Student: The target is a bacterial GP-PDE domain-containing protein: MNTQLIAHRVNTVSELNQLPLEYGIEIDIRDSKKGLILSHDPFNEGELFQEFLCNYRHKTIILNIKSERIEYEVLKLLDDFKVTNYFFLDCSFPMIIELSNSGINNIAARISEYETVDSIRKIIERISWIWLDSFHSFHFNSEIIKEISQLKLKTCLVSPELQKREEEINLYIKKMNNLNFKVDAICTKSRNFQKWQNFLDC

The starting nanobody, numbered sequentially along its chain, is: QVQLVESGGGLVQPGGRLRLSCAASGFTFSLYEMQWYRQSPGTERELVAAIDPDGSDIDYGDSVKGRFTISRDNAKTTVYLEMNSLKPEDTATYYCSAIFILQLYWGRGTQVTVSS

This is the structural model for those sequences.
Amino acid sequence: MNTQLIAHRVNTVSELNQLPLEYGIEIDIRDSKKGLILSHDPFNEGELFQEFLCNYRHKTIILNIKSERIEYEVLKLLDDFKVTNYFFLDCSFPMIIELSNSGINNIAARISEYETVDSIRKIIERISWIWLDSFHSFHFNSEIIKEISQLKLKTCLVSPELQKREEEINLYIKKMNNLNFKVDAICTKSRNFQKWQNFLDC
Amino acid sequence: QVQLVESGGGLVQPGGRLRLSCAASGFTFSLYEMQWYRQSPGTERELVAAIDPDGSDIDYGDSVKGRFTISRDNAKTTVYLEMNSLKPEDTATYYCSAIFILQLYWGRGTQVTVSS
Repeated sequence: MNTQLIAHRVNTVSELNQLPLEYGIEIDIRDSKKGLILSHDPFNEGELFQEFLCNYRHKTIILNIKSERIEYEVLKLLDDFKVTNYFFLDCSFPMIIELSNSGINNIAARISEYETVDSIRKIIERISWIWLDSFHSFHFNSEIIKEISQLKLKTCLVSPELQKREEEINLYIKKMNNLNFKVDAICTKSRNFQKWQNFLDC
Repeated sequence: QVQLVESGGGLVQPGGRLRLSCAASGFTFSLYEMQWYRQSPGTERELVAAIDPDGSDIDYGDSVKGRFTISRDNAKTTVYLEMNSLKPEDTATYYCSAIFILQLYWGRGTQVTVSS
């Protein structure tokens, strides 16, 4: 299993063009009067998603949905550009049900200290990814890891600096090694790519 | 041609204040995440603070949270570190760093010494 590194918040063409093609990307999508734009925060200008997709040739694209009910407009552009290696992040529960009923299961659900395996049990067949998040500290133990592995879903680990805990990356690496905790992807800031790559190469 | 030049280091008593500056040139500053790292002899460099290109996403190391503030002025192509309530363990060489995806640049460093 080759764990994929995914660059967090690649919301501009300039950033995308500098990223080597062997990496995945995570982007934030919103509606606007001009169409779909890339922006993390509300009420800001952003680059058009359509123009961004002209330059996309990278690995997995994580589509963080920041505006409710834009998913079908996103799917239309993904189809136009023949993008198939993606998943939606932060869809509302009603949208997860609606998309999956129409045959789209490229969707992530979060597991965290607050969203447990039990919390997603009834929608397992409607999703394909787990967003492995920790709001406060590394909380994955052998029992949780075993439950997750039994779901047969792809996993993306959220690096702790994305939750303002930069110093915990080394602790994560130590704990993951001790637990033999394997994931399909790690989403992290580019300044930390080498640290994660060094871990993955061992 | 790329330059990151730190200034504002020096000797200060415990509880004191310092403001570090990093003047940048030779690249499009507004595209780069800026960071401050520090290193004491015999240790690895550690992140002190990081600030996204537009200033909207800021990270701090746990040991400096609440005491240090990173900011940037994109018009002046300068990043700052405001250091308050300084402790002897803050003694280190402080490095300015810039990253755009995988393009990484380092400054030469400035010494901060906190001693009575």

Tutor: All structures and outcomes here are computed rather than measured, with each edit's effect inferred from a predicted complex.

Student: The first variant has Q35W in CDR1, with S56H and D59W in CDR2. The starting nanobody has no reliable placement, so the old residues have no known partners. What is the expected effect on binding?

Tutor: It is expected to diminish. The variant is not placed reliably either, so contacts cannot say why.

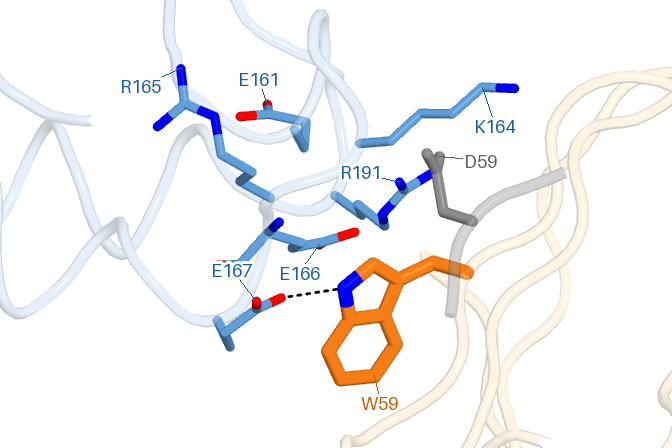
Binder edit D59W near target K164, E166 and R191, with the old side chain gray, the new one orange and target residues blue. Throughout, dashed lines are the polar contacts of just the one model drawn; the discussion ignores those that don't recur across predictions.

Student: Back on the starting design, D52R reverses a charge in CDR2, again with no known partner. Does predicted binding go down?

Tutor: Yes, it goes down. The docking stays uncertain, and the cause is unclear.

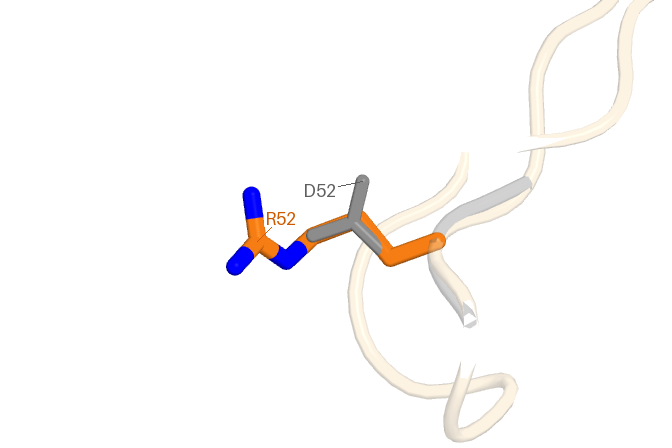
Binder edit D52R, with the old binder laid onto the new pose and no target residue close enough to draw.

Student: D52N replaces the same aspartate with a neutral amide of similar shape. Would it bind any differently from the start?

Tutor: Yes, more weakly in the prediction, still without a trustworthy pose. Both replacements remove a negative charge, which hints that the charge is useful.

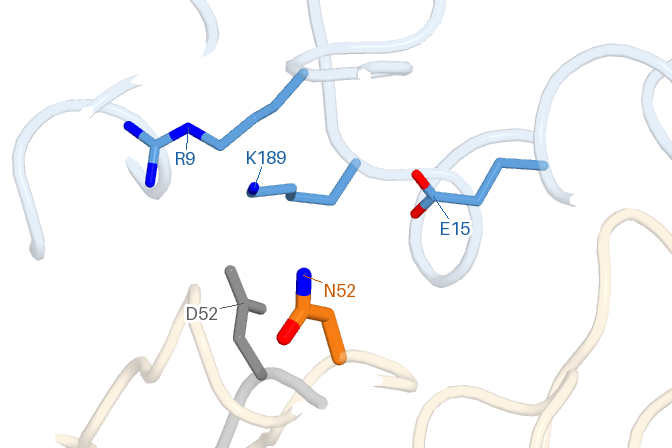
Binder edit D52N beside target R9, E15 and K189.

Student: What should I expect from E33D in CDR1, D57N in CDR2 and L102F in CDR3, whose original contacts are also unknown?

Tutor: Binding is expected to diminish. The complex remains ill defined, and the three effects cannot be separated. The start is still the best design so far.

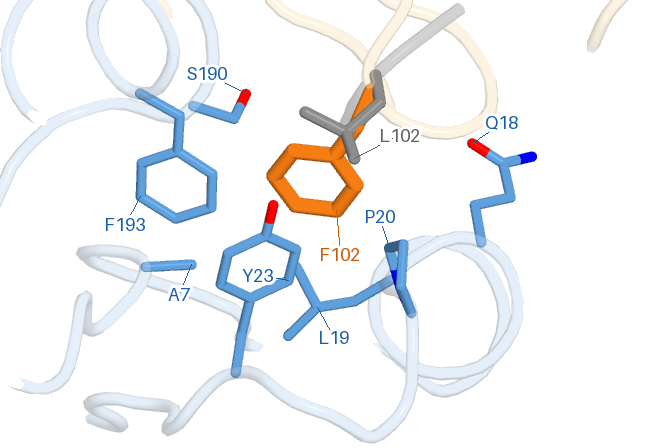
Binder edit L102F near target Q18, P20, Y23 and F193.

Student: L31G removes a CDR1 side chain that has no established contacts. Does predicted binding drop?

Tutor: No, it rises greatly, and this becomes the best design so far. The nanobody now docks convincingly, with G31 just grazing target S14, E15 and Q18. Binder E33, D57 and D59 form salt bridges to a basic patch made of target R9, K164, K189 and R191. Glycine offers little contact itself, so it probably helps by removing obstructive bulk or letting the loop bend differently.

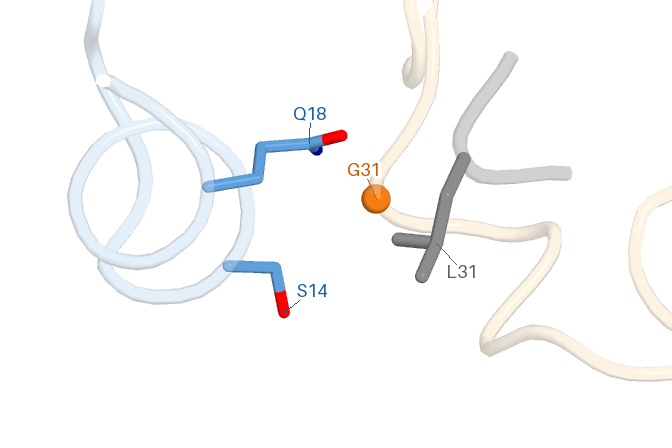
Binder edit L31G beside target S14 and Q18.

Student: With G31 carried forward, I99F enlarges a CDR3 residue that only brushes target S190 and R191. Would binding differ?

Tutor: Yes, it is predicted to be weaker. F99 does rest against S190 and R191, but binder A50 loses its packing on R191. In this loop the ring may simply trade one contact for another, so I99 stays.

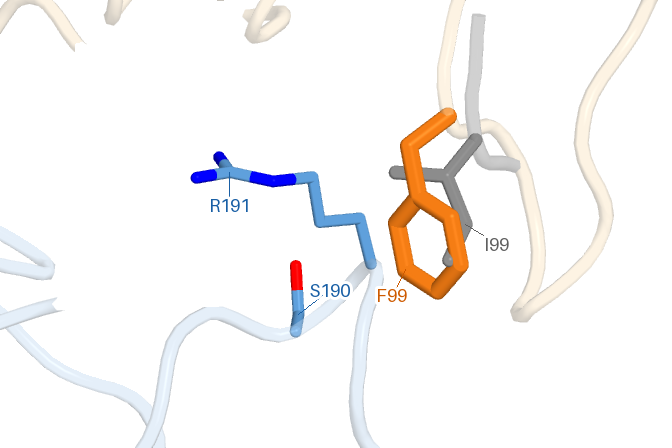
Binder edit I99F beside target S190 and R191.

Student: Next come G31N, Y32R and I99L. G31 and I99 make their light contacts, while Y32, in CDR1, lies against target Q18 and hydrogen-bonds to it. What is the expected effect?

Tutor: Binding is expected to diminish. Yet N31 hydrogen-bonds to target S14 and Q18, R32 keeps both kinds of contact with Q18, and L99 packs against S190 and R191. These contacts do not explain the decline. Losing glycine's flexibility might contribute, but that edit is not isolated.

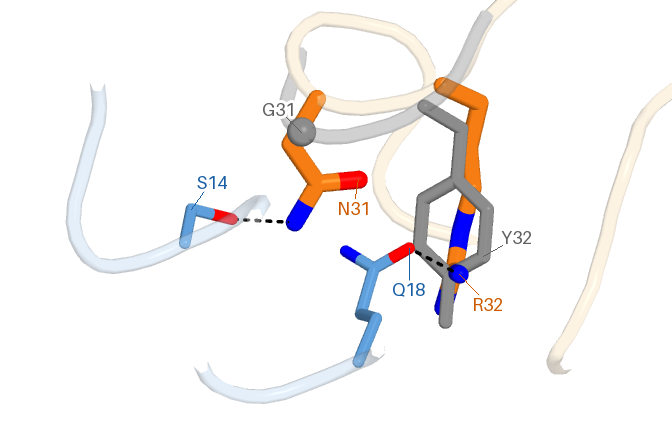
Binder edits G31N and Y32R beside target S14 and Q18.

Student: Now take Y32N, D59K and I101K. Y32 holds target Q18, and I101, in CDR3, skims Q18 and P20. D59 forms salt bridges with target K164 and R191 and leans on R191, though it is also near the like-charged E166. Does predicted binding fall?

Tutor: Yes, sharply, and the docking becomes unreliable. A lysine at 59 would face two positive residues that aspartate attracted. That is a plausible cause, although the other edits could share the blame.

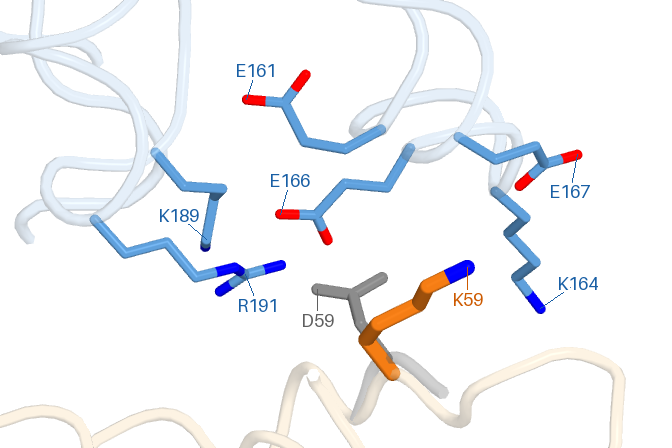
Binder edit D59K among target K164, E166, K189 and R191.

Student: Another variant combines Y32A, D57Q and D59H. Y32 and D59 have the partners just described. D57 rests on target R9 and forms salt bridges with R9, K164 and K189. Would it bind differently from the best design so far?

Tutor: Yes, far more weakly in the model, with no dependable pose. Glutamine and histidine can hydrogen-bond, but neither supplies the negative charge that this patch seems to need. Alanine also gives up the side chain that reached target Q18.

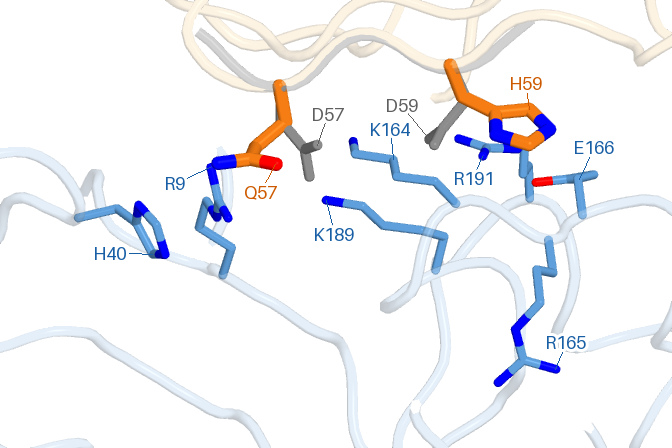
Binder edits D57Q and D59H, laid onto the earlier design's pose, near target R9, K164, K189 and R191.

Student: What about G31R with F100W and I101M in CDR3? All three old residues lightly touch target Q18, with G31 also near S14 and E15, and I101 near P20.

Tutor: Binding is expected to diminish greatly, and the nanobody loses its defined placement. The edits add bulk or length around the same helical stretch of the target, so crowding is a reasonable guess.

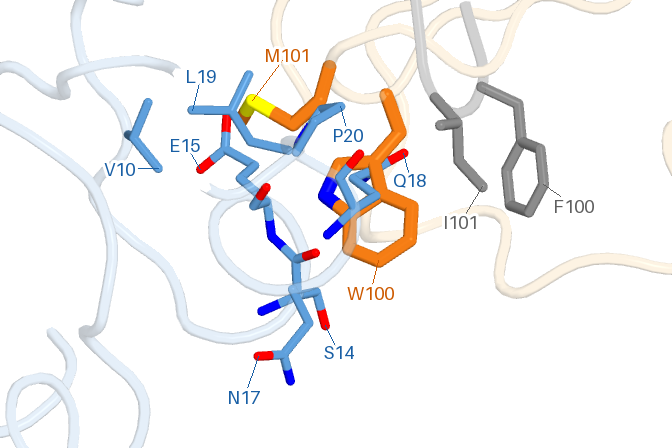
Binder edits I101M and F100W, laid onto the earlier design's pose, near target E15, Q18 and P20.

Student: Consider G31Q, E33W and D59Q. G31 sits by that helix, E33 packs against target R191 and forms a salt bridge with it, and D59 pairs with K164 and R191. Does predicted binding go down?

Tutor: Yes, a long way, and the pose is no longer credible. Both acids that paired with R191 are gone, which likely matters, though the larger residue at 31 could also hurt.

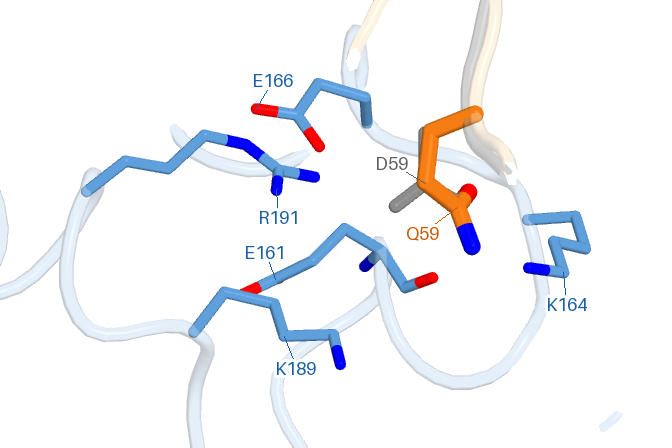
Binder edit D59Q, laid onto the earlier design's pose, near target K164, E166 and R191.

Student: Would S56R, D57L and I99L change binding? S56 is in faint contact with target R9 and D41, D57 has its three salt bridges, and I99 brushes S190 and R191.

Tutor: Yes, predicted binding is much weaker, with no settled docking. Leucine cannot replace the charge of D57, and R56 brings a positive group toward target R9. The pose survived I99L in an earlier variant, so suspicion falls mainly on the CDR2 pair.

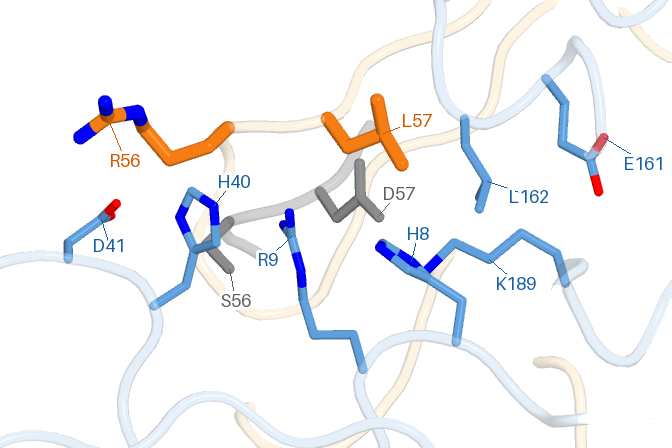
Binder edits D57L and S56R near target H8, R9, D41 and K189.

Student: E33Y alone swaps the glutamate paired with target R191 for an aromatic ring. What is the expected effect?

Tutor: Binding is expected to diminish greatly, and the placement becomes uncertain. Here a single edit is responsible. Tyrosine can stack against arginine, but that apparently cannot replace the salt bridge, or the ring does not fit. Either reading also suits the earlier variant with tryptophan here.

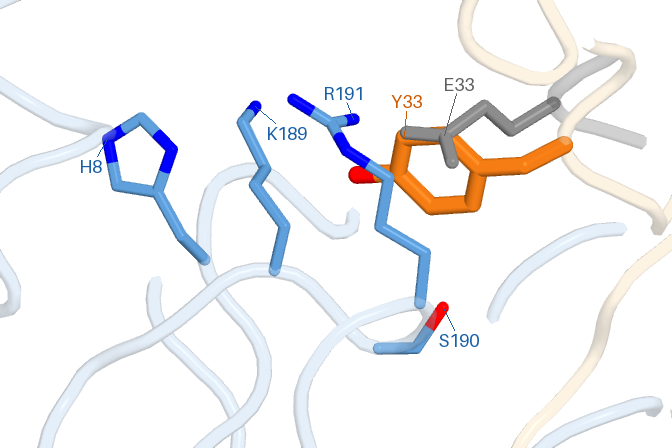
Binder edit E33Y near target K189, S190 and R191.

Student: Then there are G31Q, D57Y and I58E. G31 grazes the target helix, D57 pairs with target R9, K164 and K189, and the backbone of I58 hydrogen-bonds to K164. Is predicted binding lower?

Tutor: Yes, much lower, and no reliable complex emerges. An acid at 58 does not rescue the variant, perhaps because that position meets the target through its backbone and its side chain cannot stand in for D57. The glutamine at 31 may contribute too.

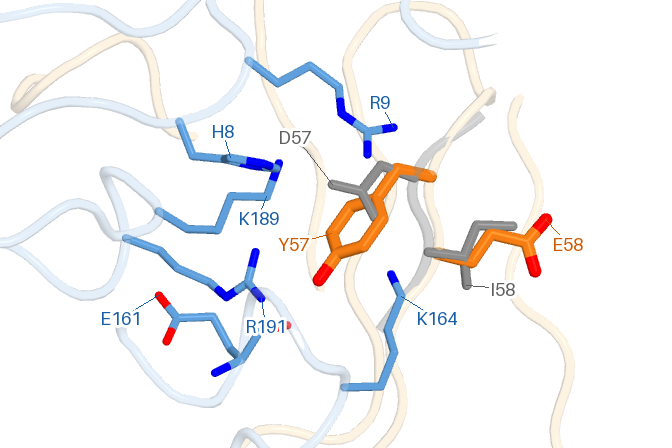
Binder edits D57Y and I58E, laid onto the earlier design's pose, near target R9, K164 and K189.

Student: I99F, F100T and I101V rework CDR3. The old contacts are all light: I99 with target S190 and R191, F100 with Q18, and I101 with Q18 and P20. Would this bind differently from the best design so far?

Tutor: Yes, far more strongly in the prediction, so these edits are kept. F99 packs against target S190 and R191, T100 against Q18, and V101 against P20 and F193. In CDR2, S56 gains a backbone hydrogen bond to target R9, and D57 a hydrogen bond to H8. Meanwhile binder Y32 lets go of Q18, and L102 leaves target Y23.

The smaller residues at 100 and 101 may let the loop settle closer. Since I99F alone was unfavorable, either its neighbors change how the ring fits or they outweigh its cost.

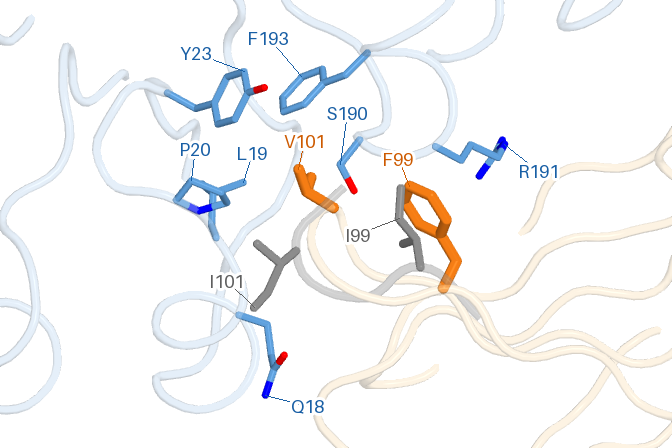
Binder edits I101V and I99F near target P20, S190, R191 and F193.

Student: Which design is best overall, and what does this target want?

Tutor: The best carries L31G, I99F, F100T and I101V. It has a confidently modelled interface and far stronger predicted binding than the start: QVQLVESGGGLVQPGGRLRLSCAASGFTFSGYEMQWYRQSPGTERELVAAIDPDGSDIDYGDSVKGRFTISRDNAKTTVYLEMNSLKPEDTATYYCSAFTVLQLYWGRGTQVTVSS

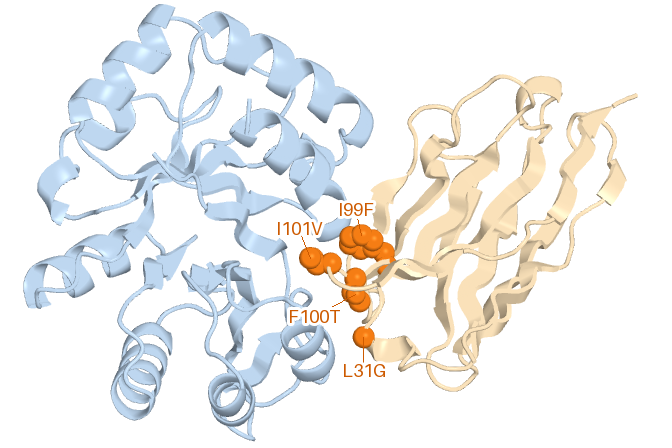
The final complex, with the target pale blue, the binder pale orange and the side chains that differ from the start as orange spheres.

Tutor: The predictions favor acidic residues facing the target's basic patch. Binder E33 pairs with R191, D52 with K189, D57 with R9, K164 and K189, and D59 with K164 and R191. Single edits support E33 and D52, while the case for D57 and D59 rests on contacts and combined edits.

Beside target S14, E15 and Q18, the predictions favor glycine at binder position 31. In CDR3 they favor compact threonine and valine at 100 and 101, with F99 only in their company, and L102 resting on target Q18 and P20.

They argue against neutralizing or reversing those acids, putting an aromatic ring at 33, or adding bulk beside the target's Q18 helix. Extra local contacts alone do not guarantee better predicted binding.